# Nanobody variants against a DsrE family protein

Our target is a DsrE family protein from Archaea.

Target sequence: MPGALYLLLSGPADAGRALELLRLAESQAGSGDHGVAVLLQGDAVAWLAGGDSDEATGAPLAEAQSTLQVISELGGAVFACSHSLAERGIVPALKVREALAPQRVSQAIARGWQVISG

Starting nanobody, numbered sequentially rather than by an antibody scheme: QVQLQESGGGLVQPGGSLRLSCAASGFDLDDNPLYWVRQAPEKGLEWVSTILVKYGKIYYKDSVKGRFTVSRDNAKNTLYLQMNSLKPEDAAQYYCARPKGGGYREYESLYRGQGTQVTVSS

Here is the predicted structure of the unmutated complex.
């Protein structure tokens, strides 16, 4: 069955939008029948910042990071855009694969996967 | 030696209830996601539910939400599937399963038992 690549663009400044997309990715990863990948790009890489970051504090950060960990435990892949991380000086506090976003999106399309952005 | 053994299947009327059991040995329920899957005649294997015990997360196929409930007894290392309001389309051989490996696209097969048959008829 084809899977879905969840392209997360929303950072902590739009936490509601970001968390809704992550909840959808978690639900699909929990289905057991679908491939799921999450790619954090742009401002969304701030969700990977350590706990002393002023950008992503409190409950939204805890939920985003917990949800990413759950997706990984369910067999989903979590990627972070290398350029976005470098631009923002972010060293991920979670285990992620660094990737080039255009390559990951193209690979998903070639596999017949859905690409869902938010 | 990972082993899973299903039981509790049987014949019920539409609207009836059944509770399936999945006894696990060789691993703890906390270590991996666990699945309930089912197979009807002439159909492929269909996902029903996932439980990720470590995080307290349970996921259901939309068609069974509100009717089926997964629970566990850690002392017995046993997973349960309570099935209420059973419909003819729920009739299938039911299996509990866990992945043999982890990671993205690394698990291609499941540990599962021989299954238990659920039949729904008037």
């Amino acid at each position: 069955m084809p899977g879905a690549l969840y392209l997360l663009l929303s950072g902590p400044a739009d936490a509601g939008r970001a968390l809704e997309l992550l909840r959808l990715a978690e639900s699909q990863a929990g289905s057991g029948d679908h491939g799921v990948a999450v790619l954090l790009q742009g401002d969304a890489v701030a969700w990977l910042a350590g706990g002393d970051s002023d950008e992503a504090t409190g409950a939204p950060l805890a939920e985003a990071q917990s949800t990413l960990q759950v997706i990984s435990e369910l067999g989903g892949a979590v990627f972070a855009c290398s350029h976005s991380l470098a631009e923002r000086g972010i060293v991920p506090a979670l285990k992620v694969r660094e990737a080039l976003a255009p390559q990951r999106v193209s690979q998903a399309i070639a596999r017949g996967w859905q690409v869902i952005s938010g | 030696q990972v082993q899973l053994q299903e039981s509790g299947g049987g014949l019920v009327q539409p609207g009836g209830s059944l509770r399936l059991s999945c006894a696990a040995s060789g691993f703890d329920l906390d270590d991996n996601p666990l699945y309930w899957v089912r197979q009807a005649p002439e159909k492929g294997l269909e996902w029903v539910s996932t439980i990720l015990v470590k995080y307290g997360k349970i996921y259901y196929k939309d068609s069974v939400k509100g009717r089926f409930t997964v629970s566990r007894d850690n002392a017995k290392n046993t997973l349960y599937l309570q099935m209420n309001s059973l419909k003819p389309e729920d009739a299938a051989q039911y299996y509990c399963a866990r992945p043999k490996g982890g990671g993205y696209r690394e698990y291609e097969s499941l540990y599962r038992g021989q299954g238990t048959q659920v039949t729904v008829s008037s």

Every structure and every change in binding we discuss is a prediction; none is a measurement.

## 1. R105N and Y107L

We begin with two substitutions in the nanobody's CDR3, R105N and Y107L, and predicted binding is improved. Arg105 only grazes target Gly75, and asparagine there has no lasting contact. Tyr107 skims target Gly32 and Leu74, whereas the smaller leucine settles against Gly32. Nearby, binder Tyr104 gains a contact with target Arg111. The loop may fit better with less bulk, though we cannot say which substitution matters more. Both go forward, and this design becomes the current lead.

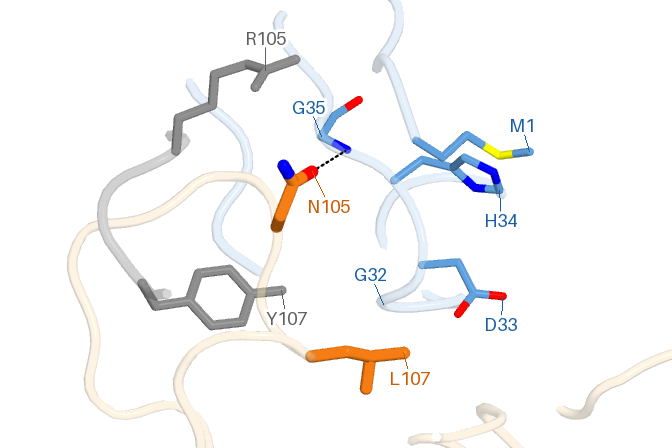
Y107L and R105N near target Gly32, Asp33 and His34, with the old binder laid onto the new pose; old side chains are gray, new ones orange and target residues blue. Only one of the repeated predictions is pictured each time, with dashes for its possible hydrogen bonds; some don't hold up in repeat predictions, and the text doesn't count them.

## 2. Y35I and Y55L

Next come Y35I in CDR1 and Y55L in CDR2. Predicted affinity decreases sharply. In the current lead, Tyr35 brushes target Leu74, and Tyr55 lies against Val70 and Glu73 on a target helix. The variant cannot be placed reliably, so we have no new contacts to read. Perhaps a branched aliphatic side chain cannot replace a broad ring at one or both sites. We keep neither substitution.

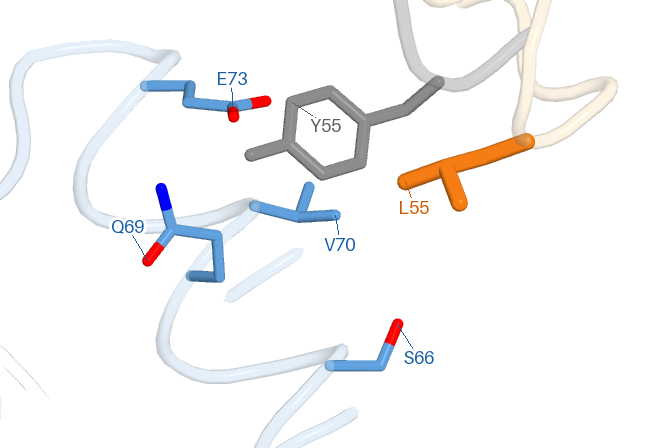
Y55L beside target Ser66, Gln69, Val70 and Glu73.

## 3. Y35S and Y104N

With Y35S in CDR1 and Y104N in CDR3, predicted binding is reduced. Tyr35 has little contact to lose, but Tyr104 rests on target Ala77, Arg111 and Trp113. A short polar asparagine would plausibly cover less of that surface. Still, the new pose is uncertain, and either substitution could be responsible. The current lead stands.

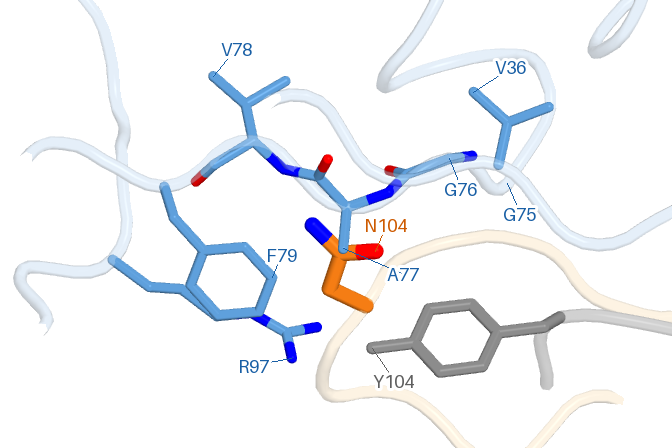
Y104N, with the variant laid onto the earlier design's pose, near target Gly75, Ala77 and Arg97.

## 4. E106T and L107R

This design pairs E106T with L107R in CDR3, and predicted binding is essentially unchanged. Thr106, like the glutamate, only just reaches target Leu74 and Gly75. Arg107 keeps leucine's contact with target Gly32 and adds a hydrogen bond to its backbone. Why no gain? The cost of desolvating and ordering a long, charged side chain may offset the bond. We stay with the current lead.

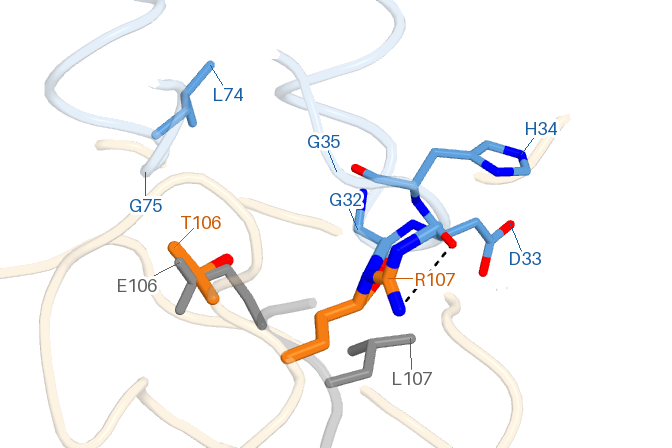
E106T and L107R with target Gly32, Asp33, Leu74 and Gly75.

## 5. L52I and L107A

Now take L52I in CDR2 with L107A in CDR3. Predicted binding is greatly reduced. Leu52 normally sits against target Glu73 and Leu74, and Leu107 against target Gly32; the variant has no dependable pose. Isoleucine branches closer to the backbone and alanine has less reach, so either could disturb the fit. Both leucines stay.

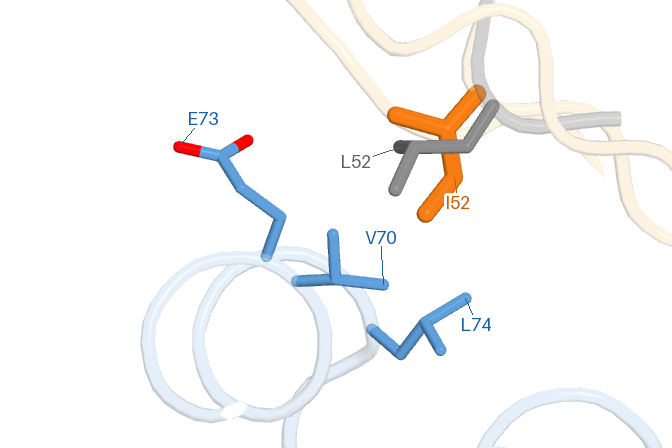
L52I beside target Val70, Glu73 and Leu74.

## 6. G103Y

A single CDR3 substitution, G103Y, gives a large decrease in predicted affinity. Gly103 makes only glancing contact with target Gly75, and the tyrosine variant's placement is too uncertain to interpret. The contacts don't explain the loss, although the loop, with its present neighboring residues, may struggle to accommodate a ring. The current lead is retained.

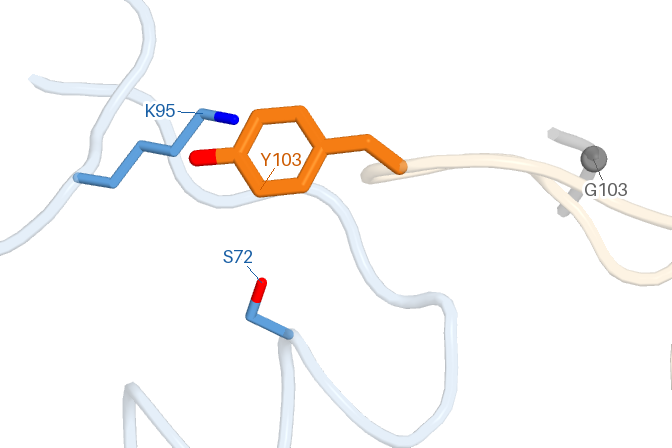
G103Y, with the variant laid onto the earlier design's pose, near target Ser72 and Lys95.

## 7. T50S and Y104F

What about T50S in CDR2 with Y104F in CDR3? Predicted binding is strongly reduced. In the current lead, Thr50 hydrogen-bonds to the backbone of target Gly30, and Tyr104 meets target Ala77, Arg111 and Trp113. The variant lacks just a methyl group and a hydroxyl, yet no trustworthy complex emerges. The methyl might help orient Thr50 for its bond, but we cannot separate the two effects. Neither substitution goes forward.

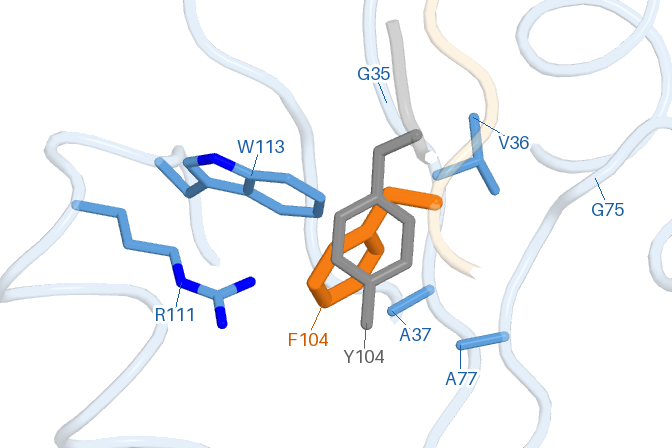
Y104F among target Gly75, Ala77, Arg111 and Trp113.

## 8. L52V and L107Y

Here L52V in CDR2 accompanies L107Y in CDR3, and predicted affinity decreases. Val52 still touches target Glu73 and Leu74, though its shorter side chain may fill the space less well. Tyr107 fails to hold leucine's contact with target Gly32. Either could account for the decline, and we keep the current lead.

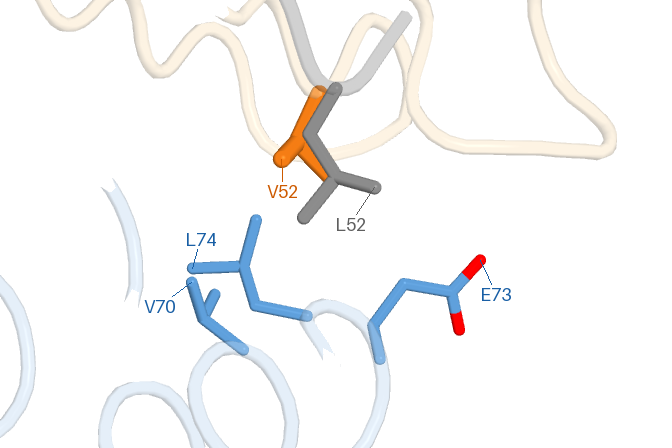
L52V with target Val70, Glu73 and Leu74.

## 9. E106G

With E106G alone in CDR3, predicted affinity increases. Glu106 only skims target Leu74 and Gly75, and glycine makes no persistent contact, so we look elsewhere. Binder Tyr104 leaves target Ala77, Arg111 and Trp113 to lie against target Gly32 and hydrogen-bond to its backbone. Binder Lys61 also gains a salt bridge with target Asp33.

Removing the side chain and freeing the backbone probably lets CDR3 rearrange. A position can therefore matter through what it allows its neighbors to do. This design becomes the current lead.

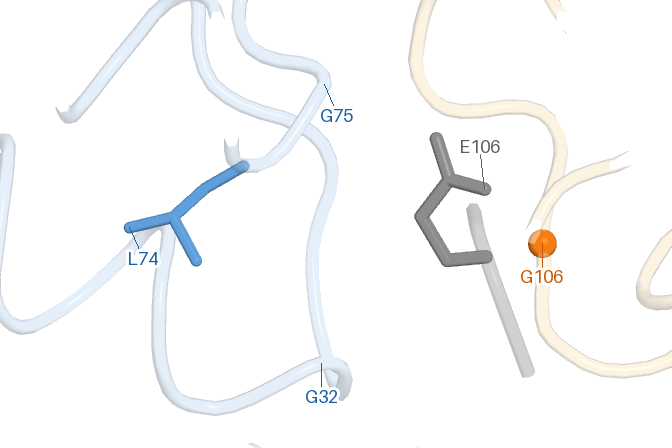
E106G near target Gly32, Leu74 and Gly75.

## 10. G103T and Y104S

Staying in CDR3, we have G103T with Y104S. Predicted binding is markedly reduced. In the current lead, Tyr104 lies along target Gly32, His34 and Gly35, hydrogen-bonds to the Gly32 backbone, and pairs its own backbone with that of target Gly75. Ser104 holds none of these contacts. Thr103 loses even glycine's light touch on Gly75, and the salt bridge from binder Lys61 disappears. Losing the ring is a plausible cause, although this pair doesn't isolate it. Both substitutions are dropped.

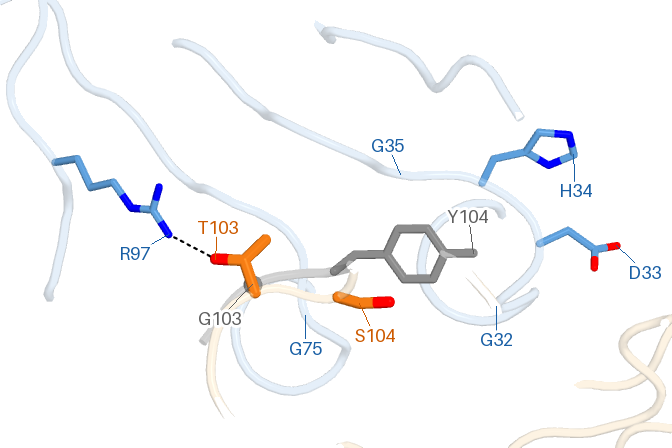
G103T and Y104S near target Gly32, His34, Gly35 and Gly75.

## 11. Y59F

The next design carries Y59F in CDR2, and predicted affinity decreases steeply. Tyr59 hydrogen-bonds to target Glu26 while resting against Glu26, Gly30 and Leu74. Phenylalanine keeps the ring but cannot donate that bond, and the variant finds no convincing pose. Since only the hydroxyl is removed, we can reasonably infer that its bond to the carboxylate is important. Tyr59 stays.

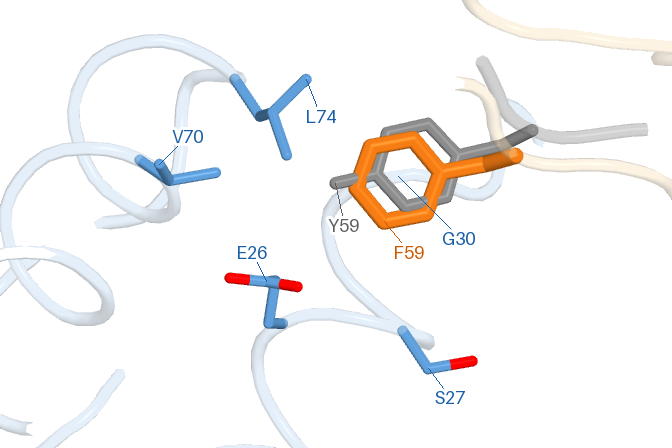
Y59F beside target Glu26, Gly30 and Leu74.

## 12. T50L

Also in CDR2, T50L leaves predicted binding greatly reduced. Threonine's hydroxyl bonds to the backbone of target Gly30, where the absence of a side chain permits a close approach. Leucine has no hydroxyl and needs more room. We lack a reliable structure for the variant, but a lost bond and crowding are both plausible. We keep Thr50.

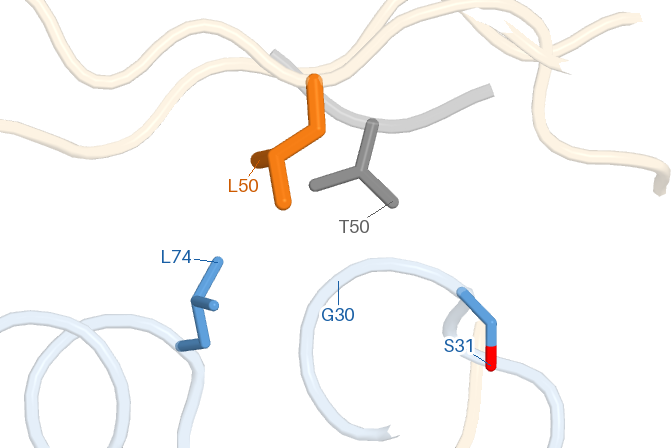
T50L near target Gly30, Ser31 and Leu74.

## 13. Y35L and Y59M

When Y35L in CDR1 is combined with Y59M in CDR2, predicted affinity decreases by a wide margin. Tyr35 lightly touches target Gly32 and Leu74, while Tyr59 supplies both a ring and the bond to target Glu26. Methionine offers neither, and the variant's position on the target is unresolved. That agrees with Y59F, though Y35L may contribute too. The current lead remains.

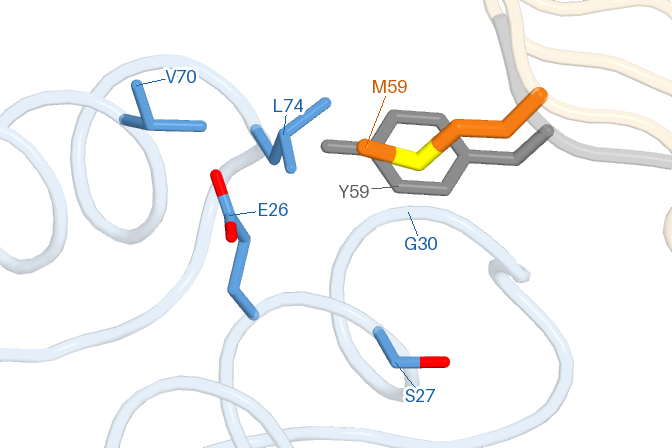
Y59M with target Glu26, Gly30 and Leu74.

## 14. L52H

Now consider L52H alone in CDR2. Predicted binding is severely reduced. Leu52 presents a nonpolar surface to target Glu73 and Leu74, whereas histidine is flat and more polar, and its contacts cannot be assigned with confidence. The isoleucine and valine designs also lose ground, albeit with second substitutions, so this site may favor both leucine's shape and its hydrophobicity. Leu52 stays.

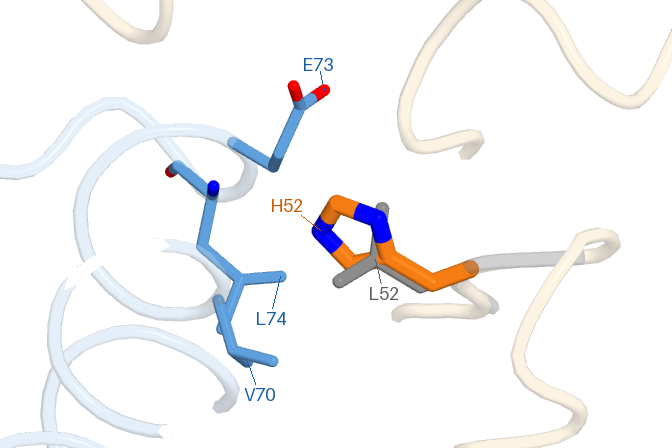
L52H, with the variant laid onto the earlier design's pose, beside target Val70, Glu73 and Leu74.

## 15. Y55F and G103Y

This design combines Y55F in CDR2 with G103Y in CDR3, and predicted binding is improved. Phe55 keeps tyrosine's contacts with target Val70 and Glu73 and adds Gln69. Where Gly103 only grazes target Gly75, Tyr103 lies on target Gly76 and Ala77 and hydrogen-bonds to Arg97. Elsewhere, binder Leu52 reaches target Val70, and binder Lys54 forms a salt bridge with target Glu73. Binder Trp47 and Lys61 both lose contact with target Asp33.

Recall that G103Y alone does badly in design 6. Now Gly106 is present and Tyr104 has moved off target Ala77, which may make room for Tyr103. But Y55F also differs, so we cannot divide the credit. Both substitutions enter the current lead.

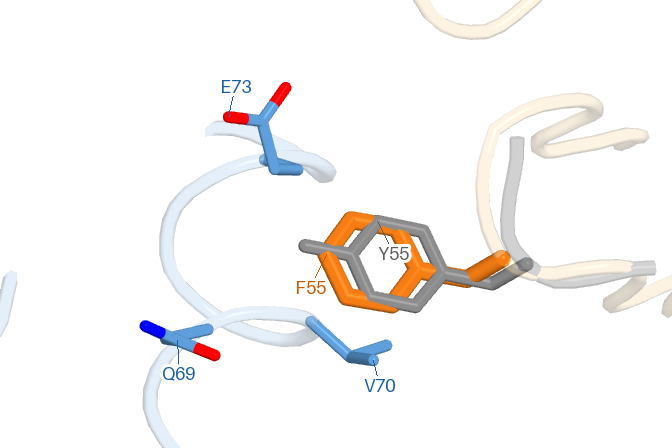
Y55F beside target Gln69, Val70 and Glu73.

## 16. L107Y

L107Y restores the starting residue at this CDR3 position, and predicted affinity decreases sharply. Tyr107 actually sits more fully against target Gly32 than leucine, which now only brushes it. However, binder Tyr104 returns to target Ala77 and Trp113, and binder Tyr103 loses its contacts with target Gly76, Ala77 and Arg97. The ring at 107 seems to shift the loop so that Tyr104 displaces Tyr103, and a local gain comes at a larger cost nearby. We keep Leu107.

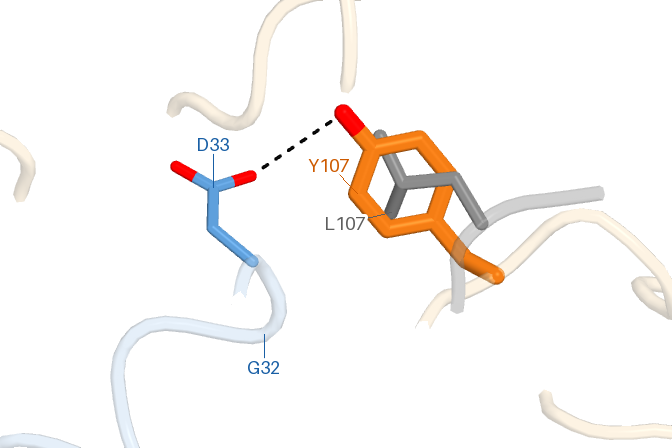
L107Y near target Gly32 and Asp33.

## The resulting design and what the target favors

Design 15 is the best overall. It carries Y55F, G103Y, R105N, E106G and Y107L, its predicted binding is greatly improved over the start, and its interface is modelled with confidence.

Final sequence: QVQLQESGGGLVQPGGSLRLSCAASGFDLDDNPLYWVRQAPEKGLEWVSTILVKFGKIYYKDSVKGRFTVSRDNAKNTLYLQMNSLKPEDAAQYYCARPKGGYYNGLESLYRGQGTQVTVSS

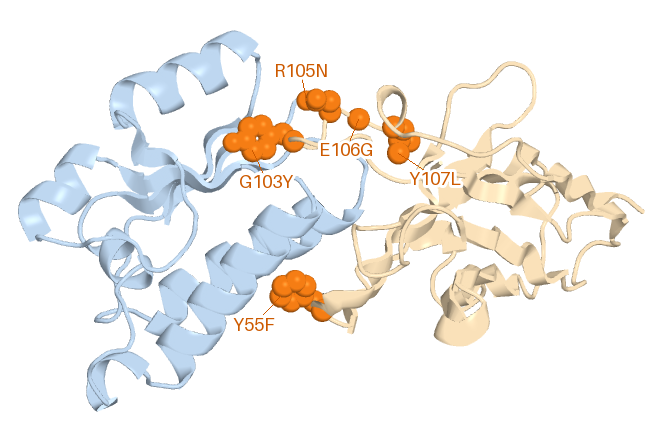
The whole final complex, with the target pale blue, the binder pale orange and side chains that differ from the start as orange spheres.

So what does this target want? Around target Glu26, Gly30 and Ser31, the predictions favor precisely placed polar groups. The binder's compact Thr50 and framework Trp47 hydrogen-bond to the target backbone, while Tyr59 and Lys57 engage Glu26 through a hydrogen bond and a salt bridge. Along the target helix from Gln69 to Leu74, they favor nonpolar cover from binder Pro33, Leu52 and an aromatic ring at 55, with Lys54 pairing with target Glu73. The roles of Pro33, Trp47 and these lysines rest on modelled contacts alone, since no design varies them.

In CDR3, the predictions favor two tyrosines with separate jobs: Tyr103 reaches target Ala77 and Arg97, and Tyr104 meets the target loops at Gly32, His34 and Gly75. That arrangement appears to be supported by glycine at 106 and leucine at 107.

They argue against removing the hydroxyl of Tyr59, or placing leucine at 50, histidine at 52 or tyrosine at 107. Replacing Tyr35 or Tyr104 also looks risky, though that evidence comes only from paired substitutions. Above all, judge each CDR3 substitution with its neighbors, because the same side chain can fare very differently once the loop around it changes.